# Side-chain choices in a minibinder against an Aha1-like domain

How can a small helical protein cover exposed aromatic and methionine side chains while also satisfying the histidines and charged groups beside them? That is the problem posed by this site on the Activator of Hsp90 ATPase homologue 1/2-like C-terminal domain-containing protein.

Target: MEIKLIAQVKTVINAPIEKVWEALVNPEIIKEYMFGTTVVSDWKEGSQIVWKGEWKGKAYEDKGTILQFNERSILQYSHFSPLTGKPDLPENYHVVTITLTALKKGVEVELTQDNNETEKEQKHSEDNWNTMLEGLKKFLENKVSA

Starting binder: NEEESEREYYRELREELLRALRRLYREAKRAGDDELARIARRMIREARENPDDDSFLRAFMGPPFMIFFLFYLLRESGGEEGGAEEEEEAEQ

Structure prediction before any mutation:
């Protein structure tokens, strides 16, 4: 088996680690910076996680499994989107790993996503995740400081 | 048929994503966020120059909430209860 390319992004968020963690796992807060994205999960290893959305009257949902849930440290889940047009098979899932590291000032957020088929897809995935992390950073830093 | 309907759906989704990305670009430029603007412009260029390349859509499906974030930009004038936006306006 060939391990496909891994997207990797990092940012530093100047906010308490508890607030950064809560923004990753609290569905009500997620809605604020992800504009209404509904997330449903029991937030424990082995439980399902579902992301729900709607476009032009058509509901769709992404799904996955919580693989690691270590409060304020690691959130790891698998993820599949039917919007890719691929069948719901294990080889078409991504594993996303988000790691928080407390710094002297701020929190380092590192995110990886595996199973990118090409360098082009890897770069696009990094661009997309950087966009999301920038939005999360601004959301949290605006709430904590001015 | 079902295959043709799915291809039309994804084509329409691509166009809406492009529209959302152009809006993201304009807002990033207005806010002086050069890094975000540069990223948005790169995404727009790649999607336009490679209309049949599924890698663009697959990359958008990697972050599960990225597509929903872009839907927010398309519904900016809509009636969503956005606590953060209203909260900021109230605190001015």
């Amino acid at each position: 088996m060939e391990i496909k390319l891994i997207a990797q992004v990092k940012t530093v968020i100047n906010a308490p680690i508890e607030k950064v963690w809560e923004a990753l796992v609290n569905p009500e807060i997620i809605k604020e910076y992800m504009f209404g994205t509904t997330v449903v999960s029991d937030w424990k290893e082995g439980s399902q996680i579902v992301w729900k959305g709607e476009w032009k009257g058509k509901a769709y949902e992404d799904k996955g499994t919580i693989l690691q849930f270590n409060e304020r440290s690691i959130l790891q889940y698998s993820h599949f989107s039917p919007l890719t047009g691929k069948p719901d098979l294990p080889e078409n899932y991504h594993v996303v790993t988000i790691t928080l590291t407390a710094l002297k000032k701020g929190v380092e957020v590192e995110l990886t996503q595996d199973n990118n088929e090409t360098e082009k897809e890897q770069k696009h995935s990094e661009d997309n995740w950087n966009t999301m992390l920038e939005g999360l950073k601004k959301f949290l830093e605006n709430k904590v400081s001015a | 048929n079902e295959e043709e309907s799915e291809r039309e759906y994804y084509r329409e989704l691509r166009e809406e994503l492009l529209r959302a990305l152009r809006r993201l670009y304009r807002e990033a430029k207005r806010a002086g966020d050069d890094e975000l603007a540069r990223i948005a412009r790169r995404m727009i260029r790649e999607a336009r120059e490679n209309p049949d390349d599924d890698s663009f859509l697959r990359a958008f499906m990697g972050p599960p909430f990225m597509i929903f974030f872009l839907f927010y930009l398309l519904r900016e004038s809509g009636g969503e209860e956005g606590g953060a936006e209203e909260e900021e306006e109230a605190e001015q």

All structures here are computer models, and every outcome is a prediction drawn from them rather than a measurement. Each variant is compared with the working design, the best so far. Residues belong to the binder unless labelled as the target's.

## Y9A, F60V, F68A

Together these replacements are computed to be neutral, so the working design stands. Position 9 loses target K58, V60 only grazes target N128, and position 68 trades target G53 and Y60 for M34 and F35. New packing elsewhere, including A20 against target W55, may offset the lost rings.

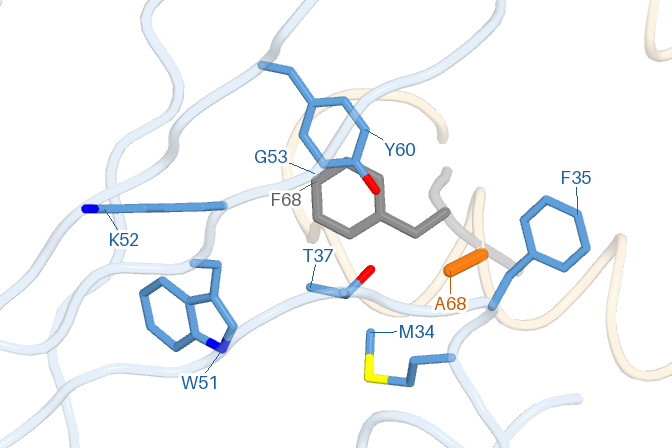
F68A near target M34, F35, G53 and Y60, with the old side chain gray, the new one orange and target residues blue. In every panel, a dashed line is a polar contact in that particular model; a bond that most other predictions lack is treated as absent in the text.

## Y9V, R42D, G62M

This variant is computed to be unfavorable, and no reliable complex emerges. R42 had formed a salt bridge with target D127, which aspartate could repel. Methionine may also crowd the spot where the G62 backbone bonds to target H79.

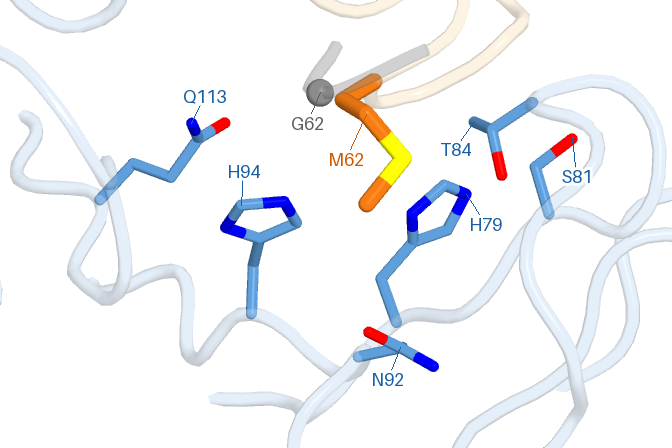
G62M near target H79, H94 and Q113.

## A59W, Y72V

The pair is computed to be unfavorable, leaving the binder's placement uncertain. A59 had nestled against target H124, with a backbone hydrogen bond to target N128, and tryptophan may not fit there. Valine may be too short to replace Y72 against target F35.

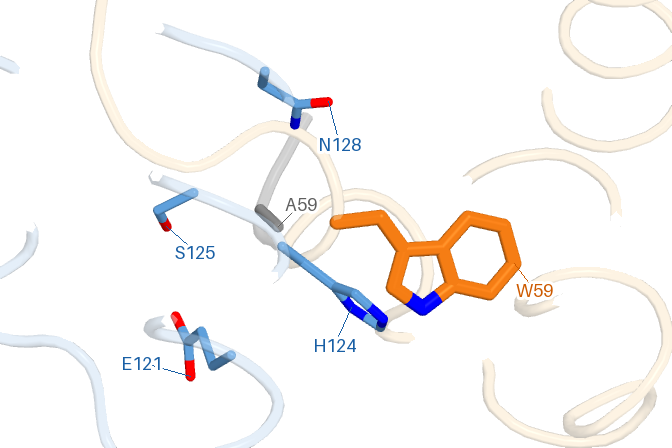
A59W laid onto the earlier pose, near target H124 and N128.

## L36V, E49D, L74Q

This combination is computed to be favorable and becomes the working design. The binder shifts, and V36 in helix 2 packs against target E134. Where L74 had no lasting partner, the Q74 amide bonds to the backbone of target E54 and K56, and the side chain rests on target W55. Position 49 stays out of contact. No single replacement can be credited.

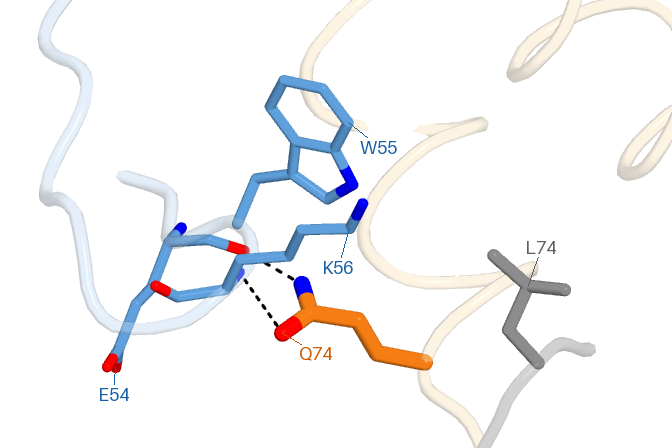
L74Q beside target E54, W55 and K56.

## F56H, R58E, F60Y

A strongly unfavorable result is computed for these helix 3 replacements, with no dependable binding geometry. Reversing the charge of R58 could turn its salt bridges to target E117 and E121 into repulsion. The other replacements add polarity near target H124 and N128.

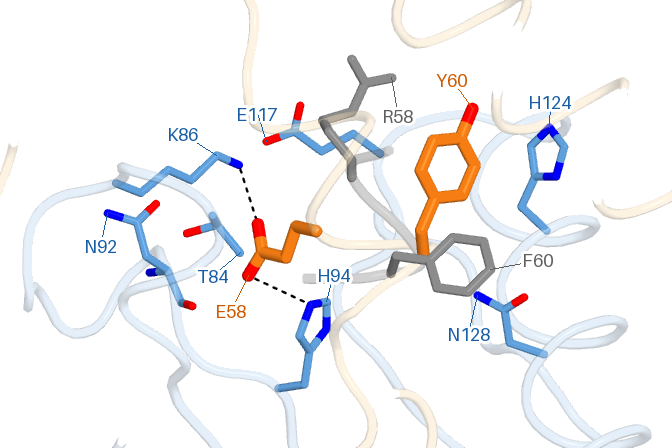
R58E and F60Y near target E117, H124 and N128.

## S55R, P64I, Q74R

The trio is computed to be highly unfavorable, and its docking is unresolved. P64 had fitted against target M34 and W51 at the start of helix 4, where proline's compact ring suits the backbone. The arginines may meet repulsion from target K120 and K56.

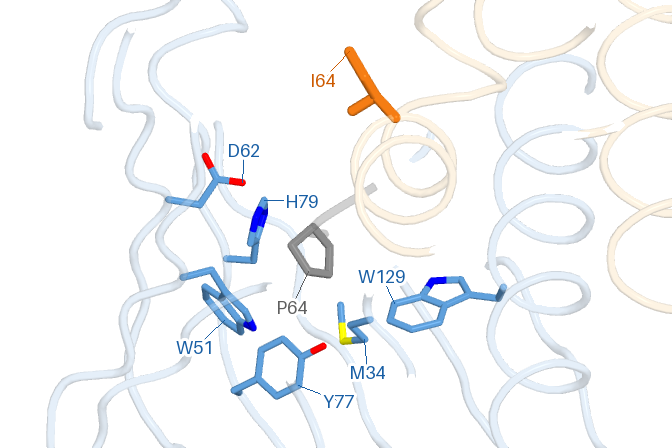
P64I laid onto the earlier pose, near target M34 and W51.

## L13Q, L24Y, Q74E

The computed effect is very unfavorable, with no trustworthy complex. Glutamine removes a hydrophobic partner of target W55, and glutamate cannot donate hydrogen bonds to backbone carbonyls as Q74 can. L24 had only brushed target T131, so tyrosine's role is unclear.

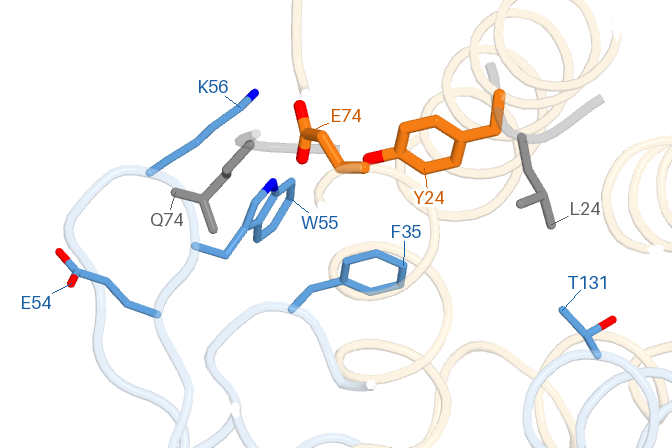
L24Y and Q74E laid onto the earlier pose, near target E54, W55, K56 and T131.

## I39V, M61Y

These replacements are computed to be strongly unfavorable, and the model cannot place the binder with confidence. Valine shortens a side chain lying on target D127. A rigid ring may follow the surface at target T84 less well than flexible methionine.

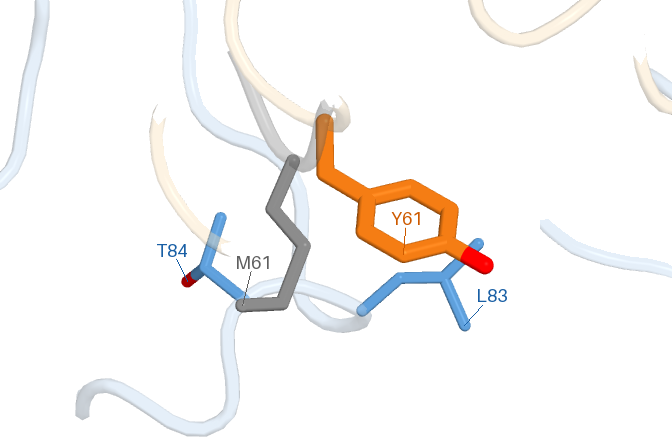
M61Y beside target L83 and T84.

## E16L, P63V, F65Y

Little change is computed, and the working design is kept. L16 gives up packing on target W55 and the salt bridge to target K56. V63 moves onto target W129, while Y65 reaches target I30, M34, T37 and W51. Gains and losses may cancel.

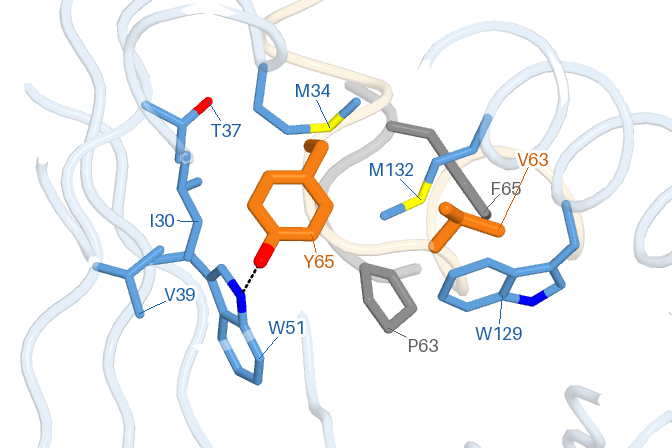
F65Y and P63V near target M34, W51 and W129, with the old binder laid onto the new pose.

## G62S, P63N

This pair is computed to be favorable and is carried forward. G62 had made only glancing contact, but as the binder shifts, S62 packs on target H94 and its backbone bonds to target H79 and Q113. Position 63 leaves those residues for target W129, and F65 gains target M34 and T37. Replacing proline may let this turn settle more closely.

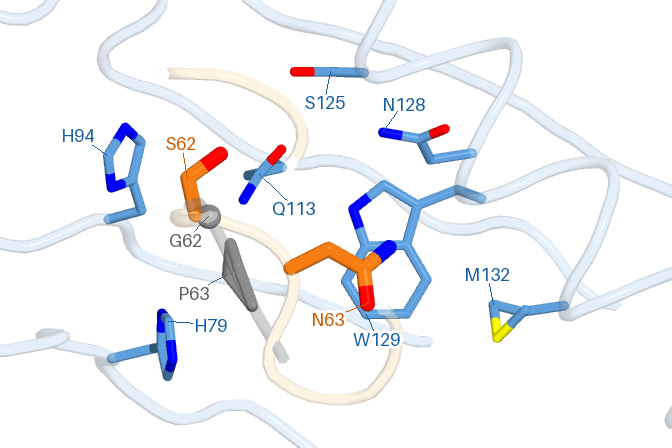
P63N and G62S near target H79, H94, Q113 and W129.

## L13I, S62N, P64L

The set is computed to be markedly unfavorable. I13 keeps target W55 and N62 bonds to target H94, but the backbone bonds to target H79 and Q113 disappear. L64 retains target W51 while losing H79 and W129. Larger side chains seem to displace the turn.

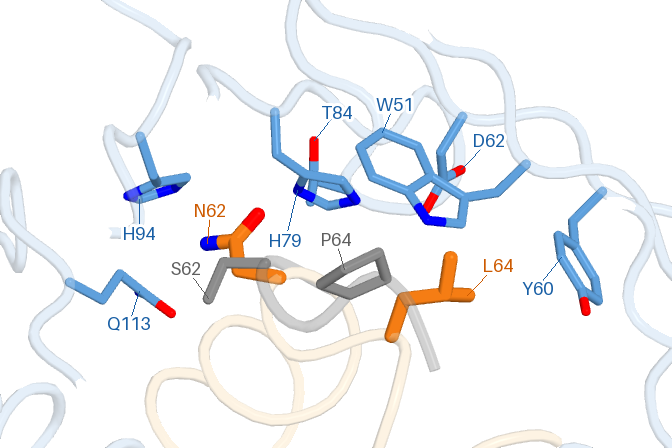
P64L and S62N near target W51, H79, H94 and Q113.

## R42L, N63L

Together the leucines are computed to be very unfavorable, yielding no credible arrangement. Leucine cannot reproduce the hydrogen bond from R42 to target T131. It may also fit less well than N63 against target W129, although valine was tolerated there in an earlier combination.

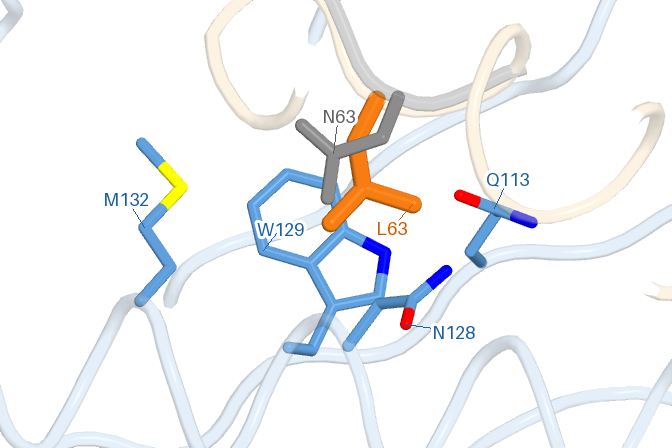
N63L near target N128 and W129.

## Y9E, A20Q, R42V

Here the computed outcome is strongly unfavorable. Y9, now packed on target L83 and bonded to its backbone, gives way to a glutamate that merely skims target K58. Neither Q20 nor V42 finds a stable partner. Lost hydrogen bonds at positions 9 and 42 may contribute.

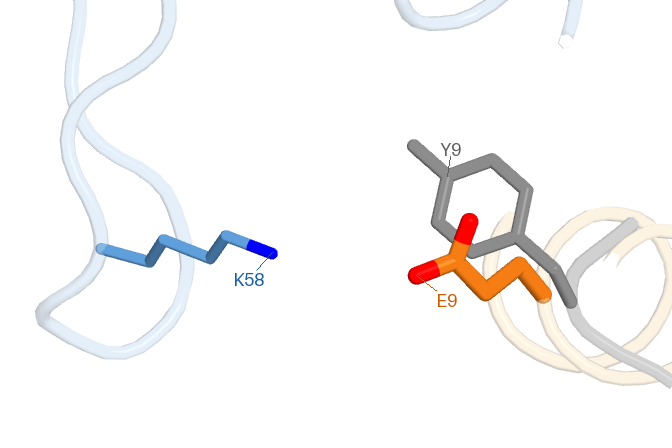
Y9E near target K58, with the old binder laid onto the new pose.

## Y9A, A59E, F71L

This variant is computed to be highly unfavorable. E59 gains a hydrogen bond to target H124 but loses target S125, L71 keeps target W55 but loses E54, and A9 leaves the interface. Y9A was also part of a neutral variant, so its share of any damage is uncertain.

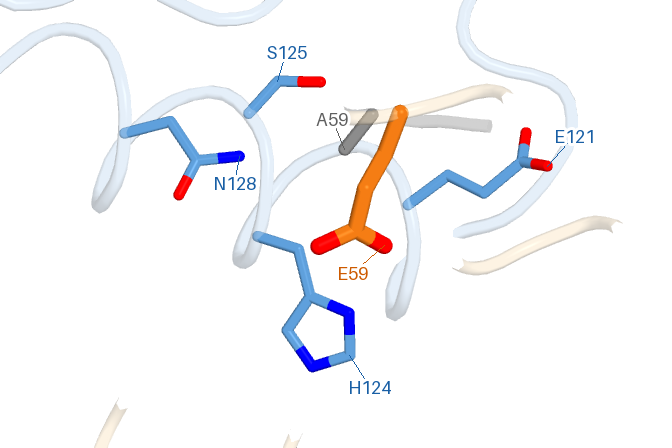
A59E near target H124 and S125.

## A59I, P64R

The pair is computed to be severely unfavorable, with no convincing docked structure. Isoleucine adds bulk against target H124 and S125, while arginine brings length and charge to the aromatic cluster of target W51, H79 and W129. Either could prevent close approach.

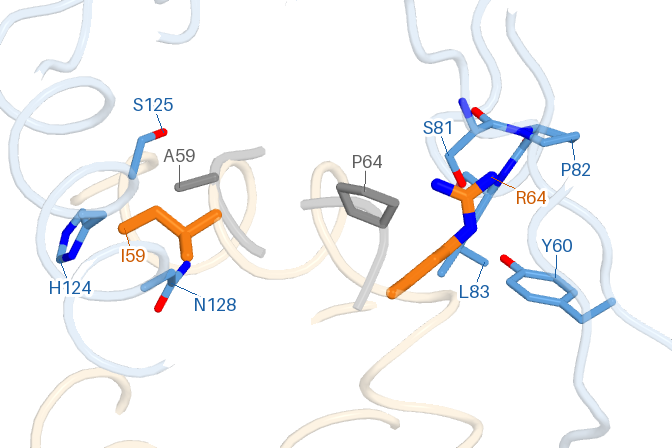
P64R and A59I laid onto the earlier pose, near target Y60, L83, H124 and S125.

## S55D, L57V, Q74M

These replacements are computed to be strongly favorable and enter the working design. Like serine, D55 bonds to target T118 and packs on target K120 and E121, despite sharing the latter's charge. Neither V57 nor M74 holds a target contact, and Q74 had by now nearly lost its own. Elsewhere, D33, E35 and I39 gain packing, while R58 loses its salt bridges. The contacts do not explain so large a gain.

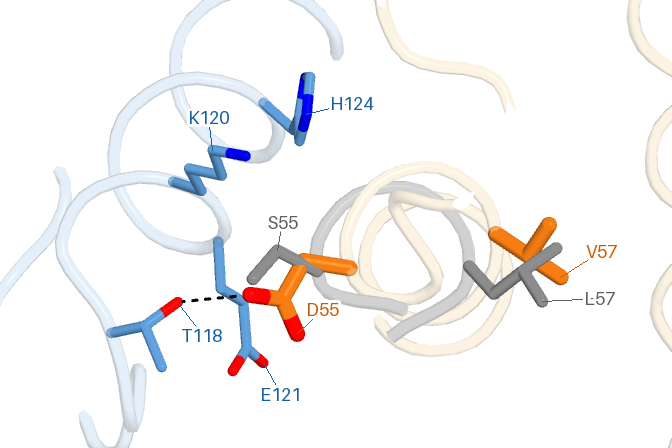
S55D and L57V near target T118, K120 and E121.

## N50M, M61F, F71L

The computed result is very unfavorable. M50 gains target H124, but F61 keeps only target L83, losing T84, and L71 slips off target W55. The binder shifts and sheds the packing of D33, E35 and I39, perhaps outweighing its new contacts.

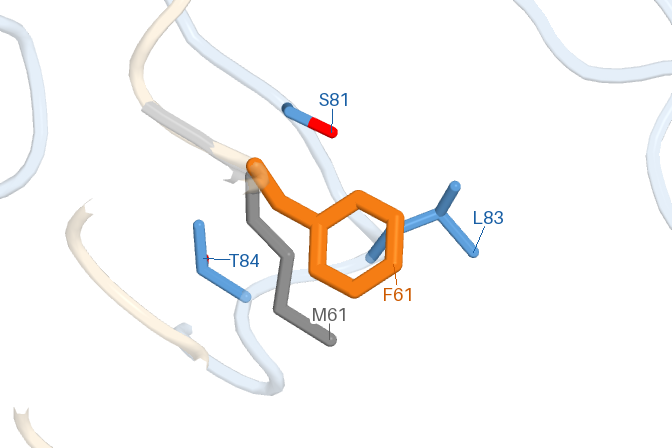
M61F beside target L83 and T84.

## The final design

The best design comes from the S55D, L57V, Q74M variant and also carries L36V, E49D, G62S and P63N. Its modelled interface is confident, and its predicted binding is far better than the starting binder's.

Final binder: NEEESEREYYRELREELLRALRRLYREAKRAGDDEVARIARRMIREARDNPDDDDFVRAFMSNPFMIFFLFYLMRESGGEEGGAEEEEEAEQ

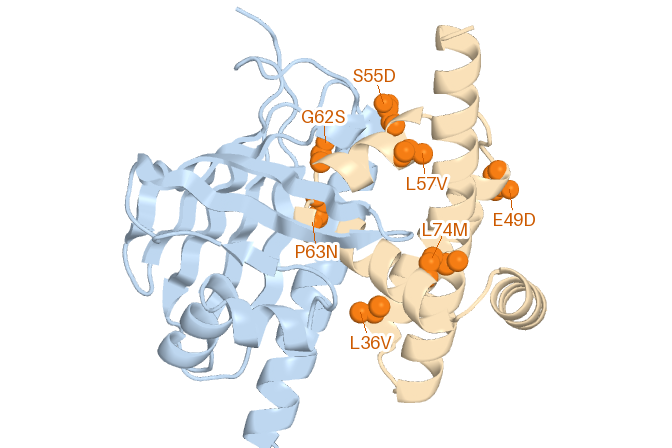
The whole final complex, with the target pale blue, the binder pale orange and side chains that differ from the start as orange spheres.

## What the target wants

The predictions favor a hydrophobic helix 4 face. P64, F65, M66 and F68 cover the patch around target M34, W51 and M132, while F69 and Y72 meet target F35. F71 joins L13 on target W55.

They also favor a closely fitted turn: small A59 against target H124, flexible M61 on target L83 and T84, S62 bonding to target H79, H94 and Q113, and N63 on target W129. At the rim, E16 and R42 pair with target K56 and D127, and D55 bonds to target T118.

Since replacements always came in groups, the cautions are inferences. The predictions argue against enlarging A59 or S62, replacing P64 or R42, placing aromatic rings at position 61, and exchanging F71 for leucine.